# Mutational analysis of a minibinder against a putative P-loop ATPase

The target was a putative P-loop ATPase from bacteria.

Target sequence: MIKRHEDQLWARLDQLYANGTTYISYGELYHWYDVQRIAKAPWRDIRARWEQLLEEKGEKYLDPQIAEVHGGISFFFSRKPGQLADLAS

Starting binder sequence: SQAIRELEQRHQANMGVLERYLRIRRQQLAAAEGAGDGERAEKKRQQVAQQEEAIRNTENQFKREYAELKRQQ

Folding the sequences together gives this model.
Amino acid sequence: MIKRHEDQLWARLDQLYANGTTYISYGELYHWYDVQRIAKAPWRDIRARWEQLLEEKGEKYLDPQIAEVHGGISFFFSRKPGQLADLAS
Amino acid sequence: SQAIRELEQRHQANMGVLERYLRIRRQQLAAAEGAGDGERAEKKRQQVAQQEEAIRNTENQFKREYAELKRQQ
Repeated sequence: MIKRHEDQLWARLDQLYANGTTYISYGELYHWYDVQRIAKAPWRDIRARWEQLLEEKGEKYLDPQIAEVHGGISFFFSRKPGQLADLAS
Repeated sequence: SQAIRELEQRHQANMGVLERYLRIRRQQLAAAEGAGDGERAEKKRQQVAQQEEAIRNTENQFKREYAELKRQQ
């Protein structure tokens, strides 16, 4: 993956973290990973980058939820809800 | 416009998925509470809250994208 495409992927992962959702089209995935089908290697790479991002933010790892919609993938992330349950223990 | 229609269709699909997950988590919470399983119920309460936040985030993102498309027209 060339640097420009890597930066675009990181910007989407930043959006997922900051806004709780992002969308990446299959066209973008094909272009960024230079592939004609999205196989397990791109997904492993996305997950590894997401894990790295959460570690840098000091967050416990949590897989985003995903859904295939309209020629791409929607990602959803919500941080652990407020710490009220942890504090009340 | 076509861009707005596609955004609305994607949003409806996203909300359908998220609302189905929320319904499942609420059912799991009710089952844990009915069984008196306090540890499982607390875990499911956290999952319900996370799903509710995901819905709010998705609605907020749709509003941002919709407003941006309207500005471009």

All structures and binding outcomes described here were predicted by computation, and none was measured in an experiment.

## Trial 1: Y21F

Binder Tyr21, in helix 1, lay against target Gln65. The Y21F mutation greatly weakened predicted binding relative to the parent sequence (the best design so far, here the starting one). The variant could not be placed reliably on the target. Because phenylalanine lacks only the hydroxyl, a polar group at the tip probably mattered.

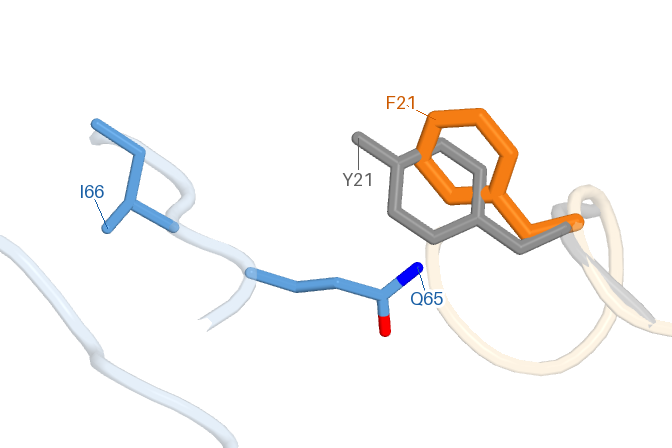
Y21F overlaid on the parent pose, with the old side chain in gray, the new one in orange, and target Gln65 and Ile66 in blue. Here and below, any dashes link polar atoms that lie close in one sampled model; the text follows the consensus of the predictions, so the two can differ.

## Trial 2: E53K

E53K reversed the charge of binder Glu53, a helix 2 residue that touched target loop residue Ser78. In the model, the variant looked like a much worse binder than the parent sequence. No dependable binding mode emerged. Lysine cannot accept a hydrogen bond from serine and may have been repelled by nearby target Arg79.

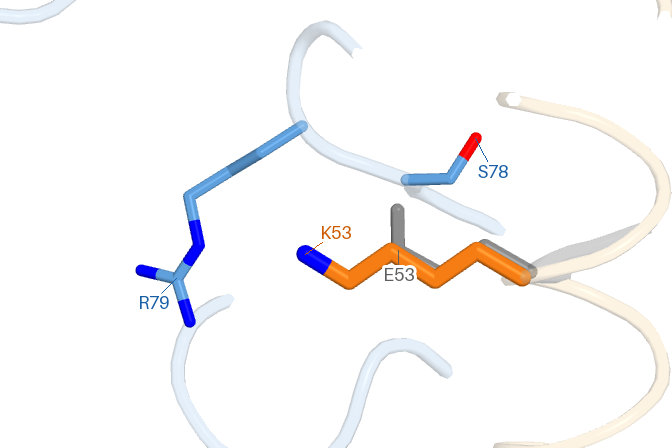
E53K overlaid on the parent pose, beside target Ser78 and Arg79.

## Trial 3: N14Y

Binder Asn14, in helix 1, hydrogen-bonded to Ser74 and rested against Phe76, both on a target strand. Owing to N14Y, the predicted complex weakened sharply. Its geometry became uncertain, suggesting that the tyrosine ring was too large for this site.

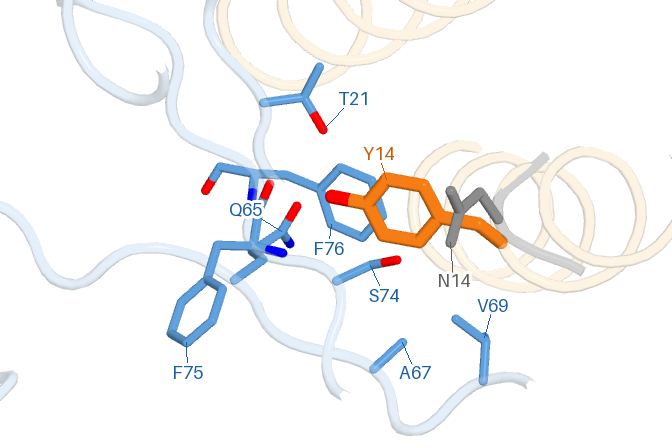
N14Y overlaid on the parent pose, among target residues including Val69, Ser74 and Phe76.

## Trial 4: R64T

The R64T variant was built from the parent sequence by replacing Arg64, which reached from helix 2 to target Asn19. It was predicted to be by far the weaker binder. No clear docking arrangement remained, perhaps because threonine was too short to span that gap.

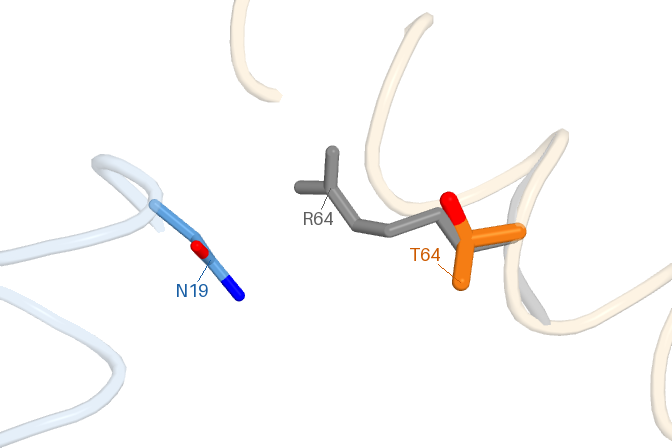
R64T overlaid on the parent pose, beside target Asn19.

## Trial 5: Q61L

Binder Gln61, in helix 2, hydrogen-bonded to target Asn19 and contacted target Thr21. Compared with the parent sequence, Q61L was computed to bind much more weakly. The binder's position was unresolved. Leucine is similar in size but has no amide, so the hydrogen bond was the likely loss.

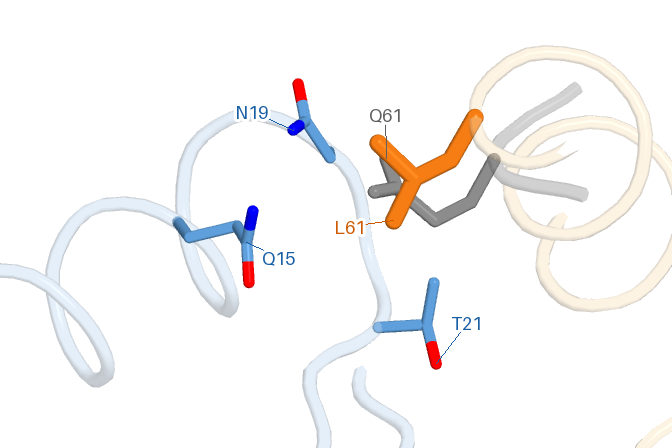
Q61L with target Gln15, Asn19 and Thr21.

## Trial 6: N57D

Binder Asn57, in helix 2, sat against target Asn19 and Gly20. Introducing N57D greatly weakened predicted binding and left no trustworthy model of the complex. Aspartate keeps the shape of asparagine but trades a hydrogen-bond donor for a negative charge, which may be unfavorable close to the target's backbone carbonyls.

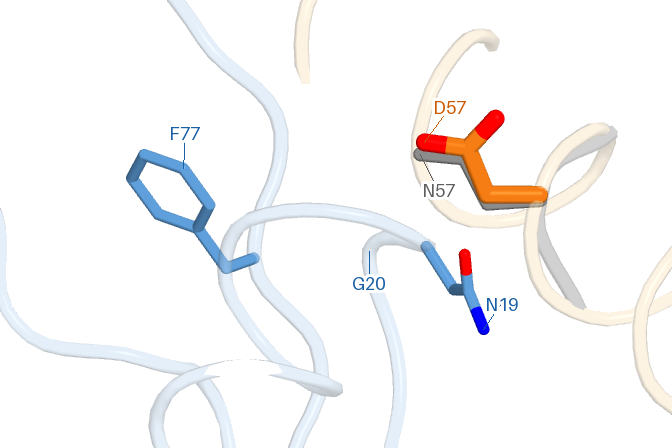
N57D overlaid on the parent pose, near target Asn19, Gly20 and Phe77.

## Trial 7: N14T

N14T replaced the binder asparagine that engaged target Ser74 and Phe76. The variant looked like a much better binder in the predictions and became the parent sequence.

Thr14 kept both the hydrogen bond to Ser74 and the contact with Phe76. Elsewhere, binder Ala54 came into contact with target Phe76, while binder Ala13 lost its packing against target Val69. Threonine's compact pairing of a hydroxyl and a methyl group may have let the helices settle more favorably on the target's strands.

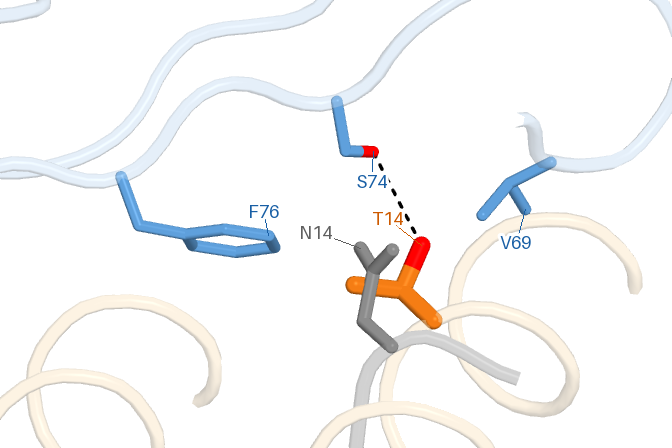
N14T with target Val69, Ser74 and Phe76.

## Trial 8: R64Q

In the new parent sequence, binder Arg64 still leaned on target Asn19. With R64Q, the modelled complex weakened greatly. Gln64 only grazed Asn19. As with threonine, reduced reach was a plausible cause, although both mutations also removed a positive charge.

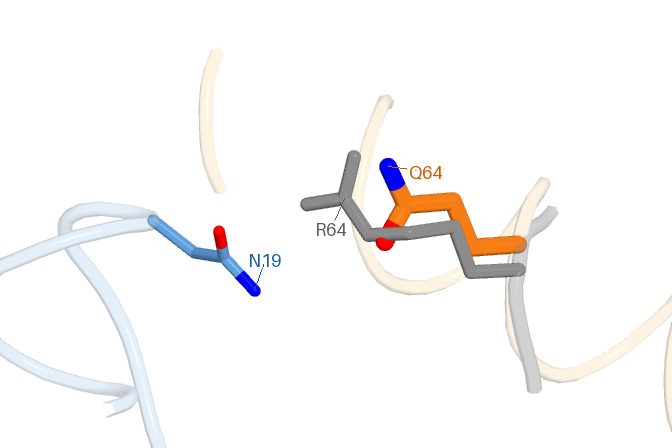
R64Q with target Asn19.

## Trial 9: Y21E

Binder Tyr21 now contacted target Gln65 and also hydrogen-bonded to the backbone of target Ile66. The Y21E variant, built on this background, was predicted to be much the weaker binder. It adopted no well-defined pose. Glutamate, like phenylalanine, has no side-chain donor, which suggested that this position needed to donate a hydrogen bond to the target strand.

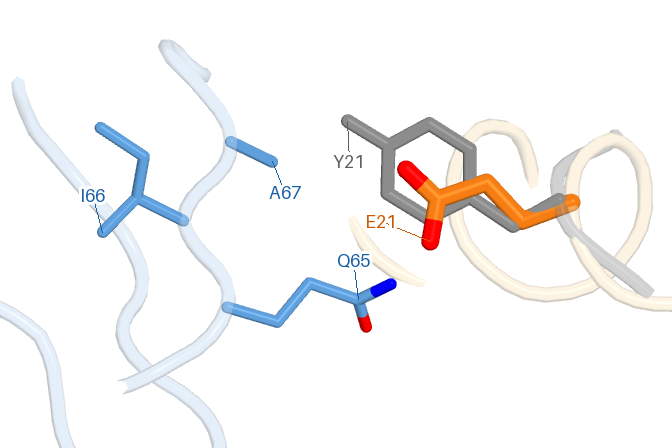
Y21E overlaid on the parent pose, beside target Gln65, Ile66 and Ala67.

## Trial 10: T14N and R64Q

T14N restored the original binder residue facing target Ser74 and Phe76, and R64Q shortened the one touching target Asn19. Against the parent sequence, predicted binding was far weaker. The complex was too uncertain for contacts to be assigned. The result agreed with the separate comparisons, which had favored Thr14 over asparagine and Arg64 over glutamine.

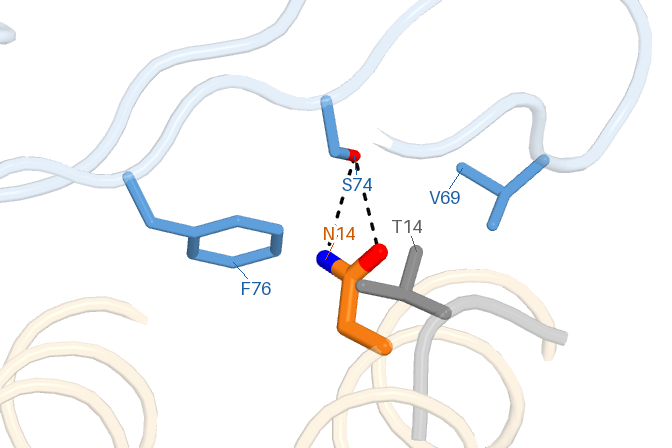
T14N with target Val69, Ser74 and Phe76.

## Trial 11: A49F

Binder Ala49, in helix 2, made no consistent target contact in the parent sequence. A49F left predicted binding essentially as it was and was not kept. Phe49 reached target Pro81, but this apparently peripheral contact seemed to add little.

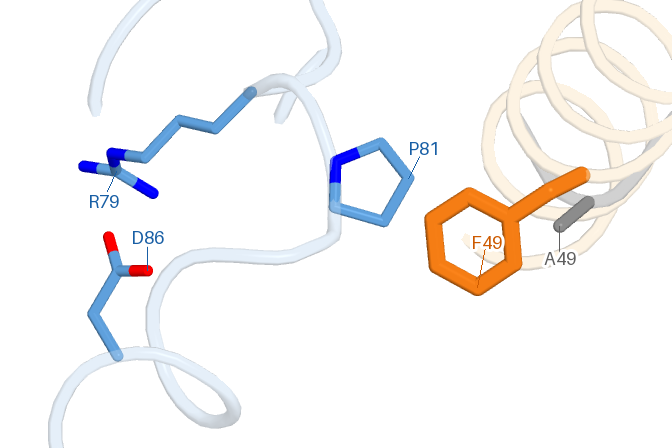
A49F with target Arg79, Pro81 and Asp86.

## Trial 12: R10G and N57Y

R10G removed a helix 1 side chain that lay on target Tyr23, and N57Y enlarged the binder residue next to target Gly20. The modelled variant looked like a far worse binder than the parent sequence. It had no reliable placement. Glycine would forfeit the Tyr23 contact and could loosen the helix, while tyrosine could crowd the target backbone, but the two effects were not separated.

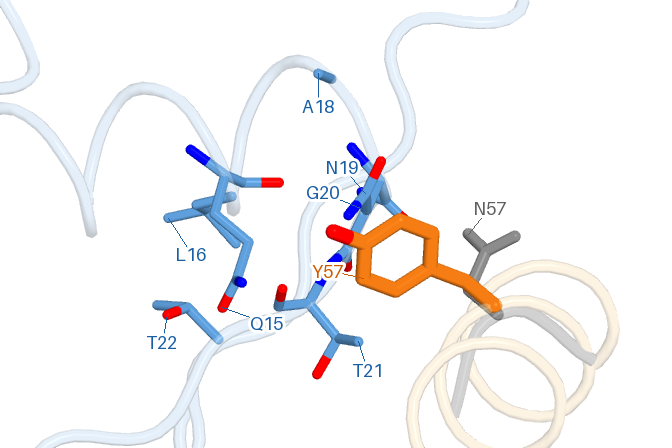
N57Y overlaid on the parent pose, among target residues including Asn19, Gly20 and Thr21.

## Trial 13: E42Y

Binder Glu42, in helix 2, had no persistent partner on the target. After E42Y, the predicted complex remained about as strong as before, and the parent sequence was retained. Tyr42 formed no lasting contact either, so the position probably lay outside the interface.

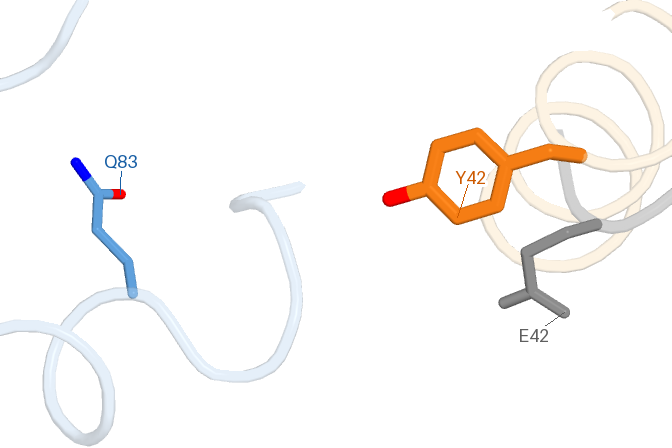
E42Y with target Gln83.

## Trial 14: L18I

The L18I variant was derived from the parent sequence at Leu18, a helix 1 residue packed against target Phe76. It was predicted to be the weaker binder. Ile18 still touched Phe76, so the contacts did not explain the decline. Branching nearer the backbone may have fitted the ring or the helix less well.

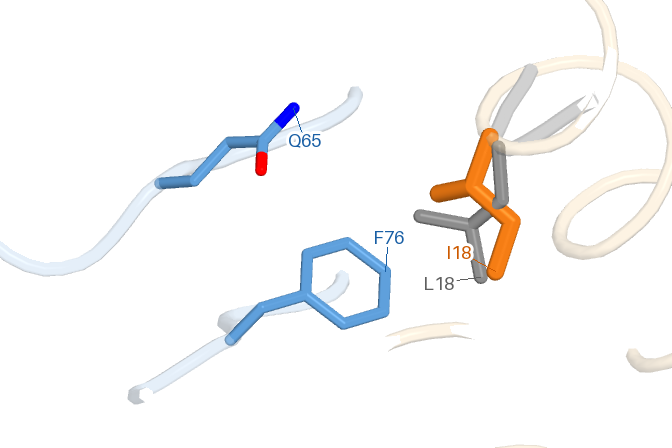
L18I with target Gln65 and Phe76.

## Trial 15: A54F

Binder Ala54, in helix 2, touched only target Phe76. Relative to the parent sequence, A54F was computed to bind more strongly, and it was carried forward. Phe54 retained that contact and extended to target Gln65, Phe77 and Ser78. The ring probably filled space that the methyl group had left open, burying more surface where the target strand gives way to a loop.

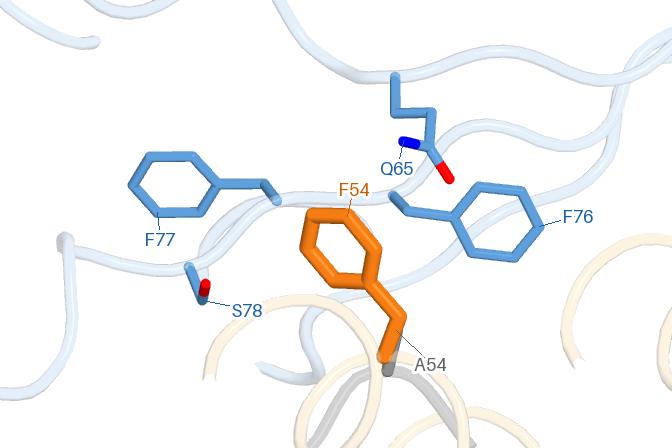
A54F with target Gln65, Phe76, Phe77 and Ser78.

## Trial 16: Y21R and E52L

Y21R replaced the binder tyrosine resting on target Gln65, and E52L changed a helix 2 residue with no regular target contact. Together, the mutations strengthened predicted binding, and both entered the parent sequence.

Arg21 hydrogen-bonded to the backbone of target Ile66, and binder Gln50 gained a hydrogen bond to target Gln65. Leu52 made no stable contact. Arginine, like tyrosine and unlike phenylalanine or glutamate, carries a donor at the end of a long side chain, which may explain the gain. Neither mutation was tested alone, however, so neither could be credited individually.

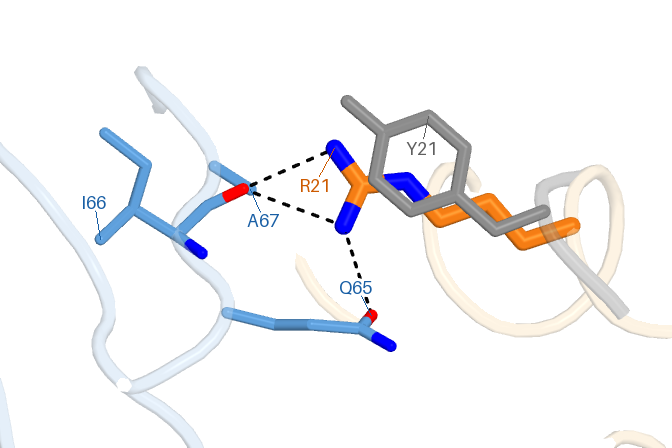
Y21R with target Gln65, Ile66 and Ala67.

## Trial 17: T14L

Binder Thr14 remained hydrogen-bonded to target Ser74 and in contact with target Phe76. The T14L variant looked much worse than the parent sequence in predicted binding. No convincing bound arrangement was found. Leucine adds bulk and lacks a hydroxyl, so this result, together with N14Y, pointed to a site suited to small polar residues.

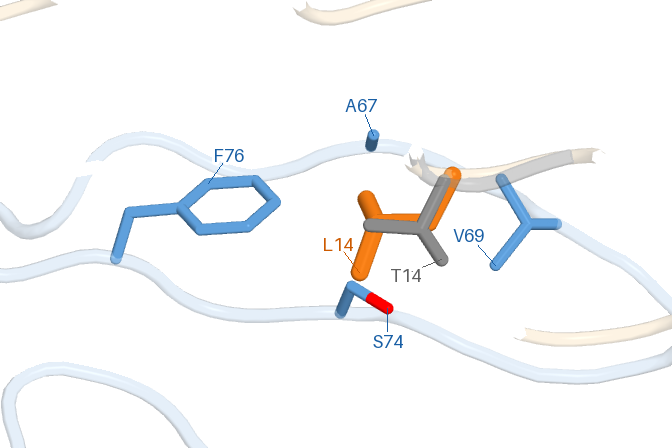
T14L overlaid on the parent pose, near target Ala67, Val69, Ser74 and Phe76.

## Trial 18: L18R

L18R placed a charge where binder Leu18 met target Phe76. As a result, the computed complex weakened greatly. The binder no longer had a well-determined orientation. A long, charged side chain was probably costly to bury on this hydrophobic patch, where even isoleucine had been less favorable than leucine.

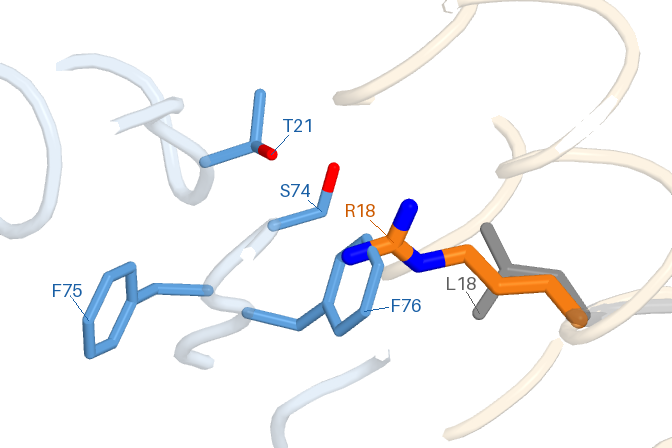
L18R overlaid on the parent pose, near target Thr21, Ser74, Phe75 and Phe76.

## Trial 19: A13R

The A13R variant was built from the parent sequence at Ala13, a helix 1 residue that only brushed target Val69. It was predicted to be a far weaker binder, and its docking was uncertain. Losing so marginal a contact did not account for this. Arginine may instead have lacked room beside the target's His70 loop.

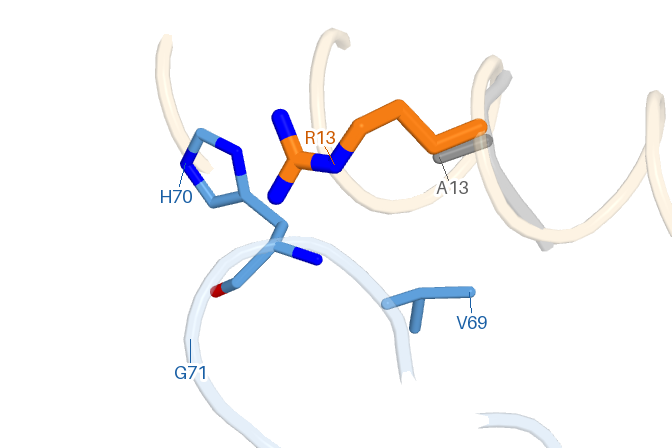
A13R overlaid on the parent pose, beside target Val69, His70 and Gly71.

## Final design

The best design, from trial 16, carried N14T, Y21R, E52L and A54F. It was predicted to bind far better than the starting design, and its interface was modelled with confidence.

Final binder sequence: SQAIRELEQRHQATMGVLERRLRIRRQQLAAAEGAGDGERAEKKRQQVAQQLEFIRNTENQFKREYAELKRQQ

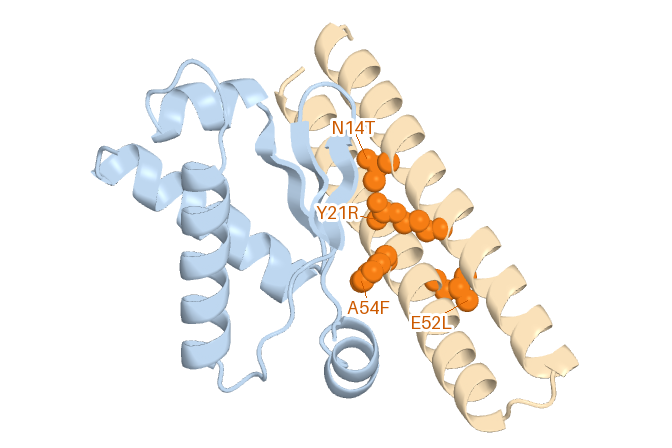
The whole final complex, with the target in pale blue, the binder in pale orange and the side chains that differ from the start as orange spheres.

## What the predictions favored

The favored interface centered on target Phe76 and the neighboring strand surface. Here the predictions preferred a small polar residue at binder position 14, with threonine the best tested partner for target Ser74, along with leucine at 18 and phenylalanine at 54. Binder Val17 on target Ala67, Arg10 on target Tyr23 and Lys43 on target Leu87 extended the packing, although none was mutated alone.

Polar contacts surrounded this center. Binder position 21 appeared to need a long hydrogen-bond donor for the backbone of target Ile66, while binder Gln50 and Gln51 bonded to target Gln65. The predictions also favored keeping the binder's Glu53 at target Ser78, its neutral Asn57 at target Gly20, and its Gln61 amide and long Arg64 at target Asn19.

Aromatic residues at binder positions 42 and 49 brought no clear predicted benefit. The changes disfavored in the binder were bulky residues at 14, arginine at 13 or 18, isoleucine at 18, loss of the donor at 21, charge reversal at 53, a negative charge at 57, a nonpolar residue at 61 and shorter, neutral side chains at 64.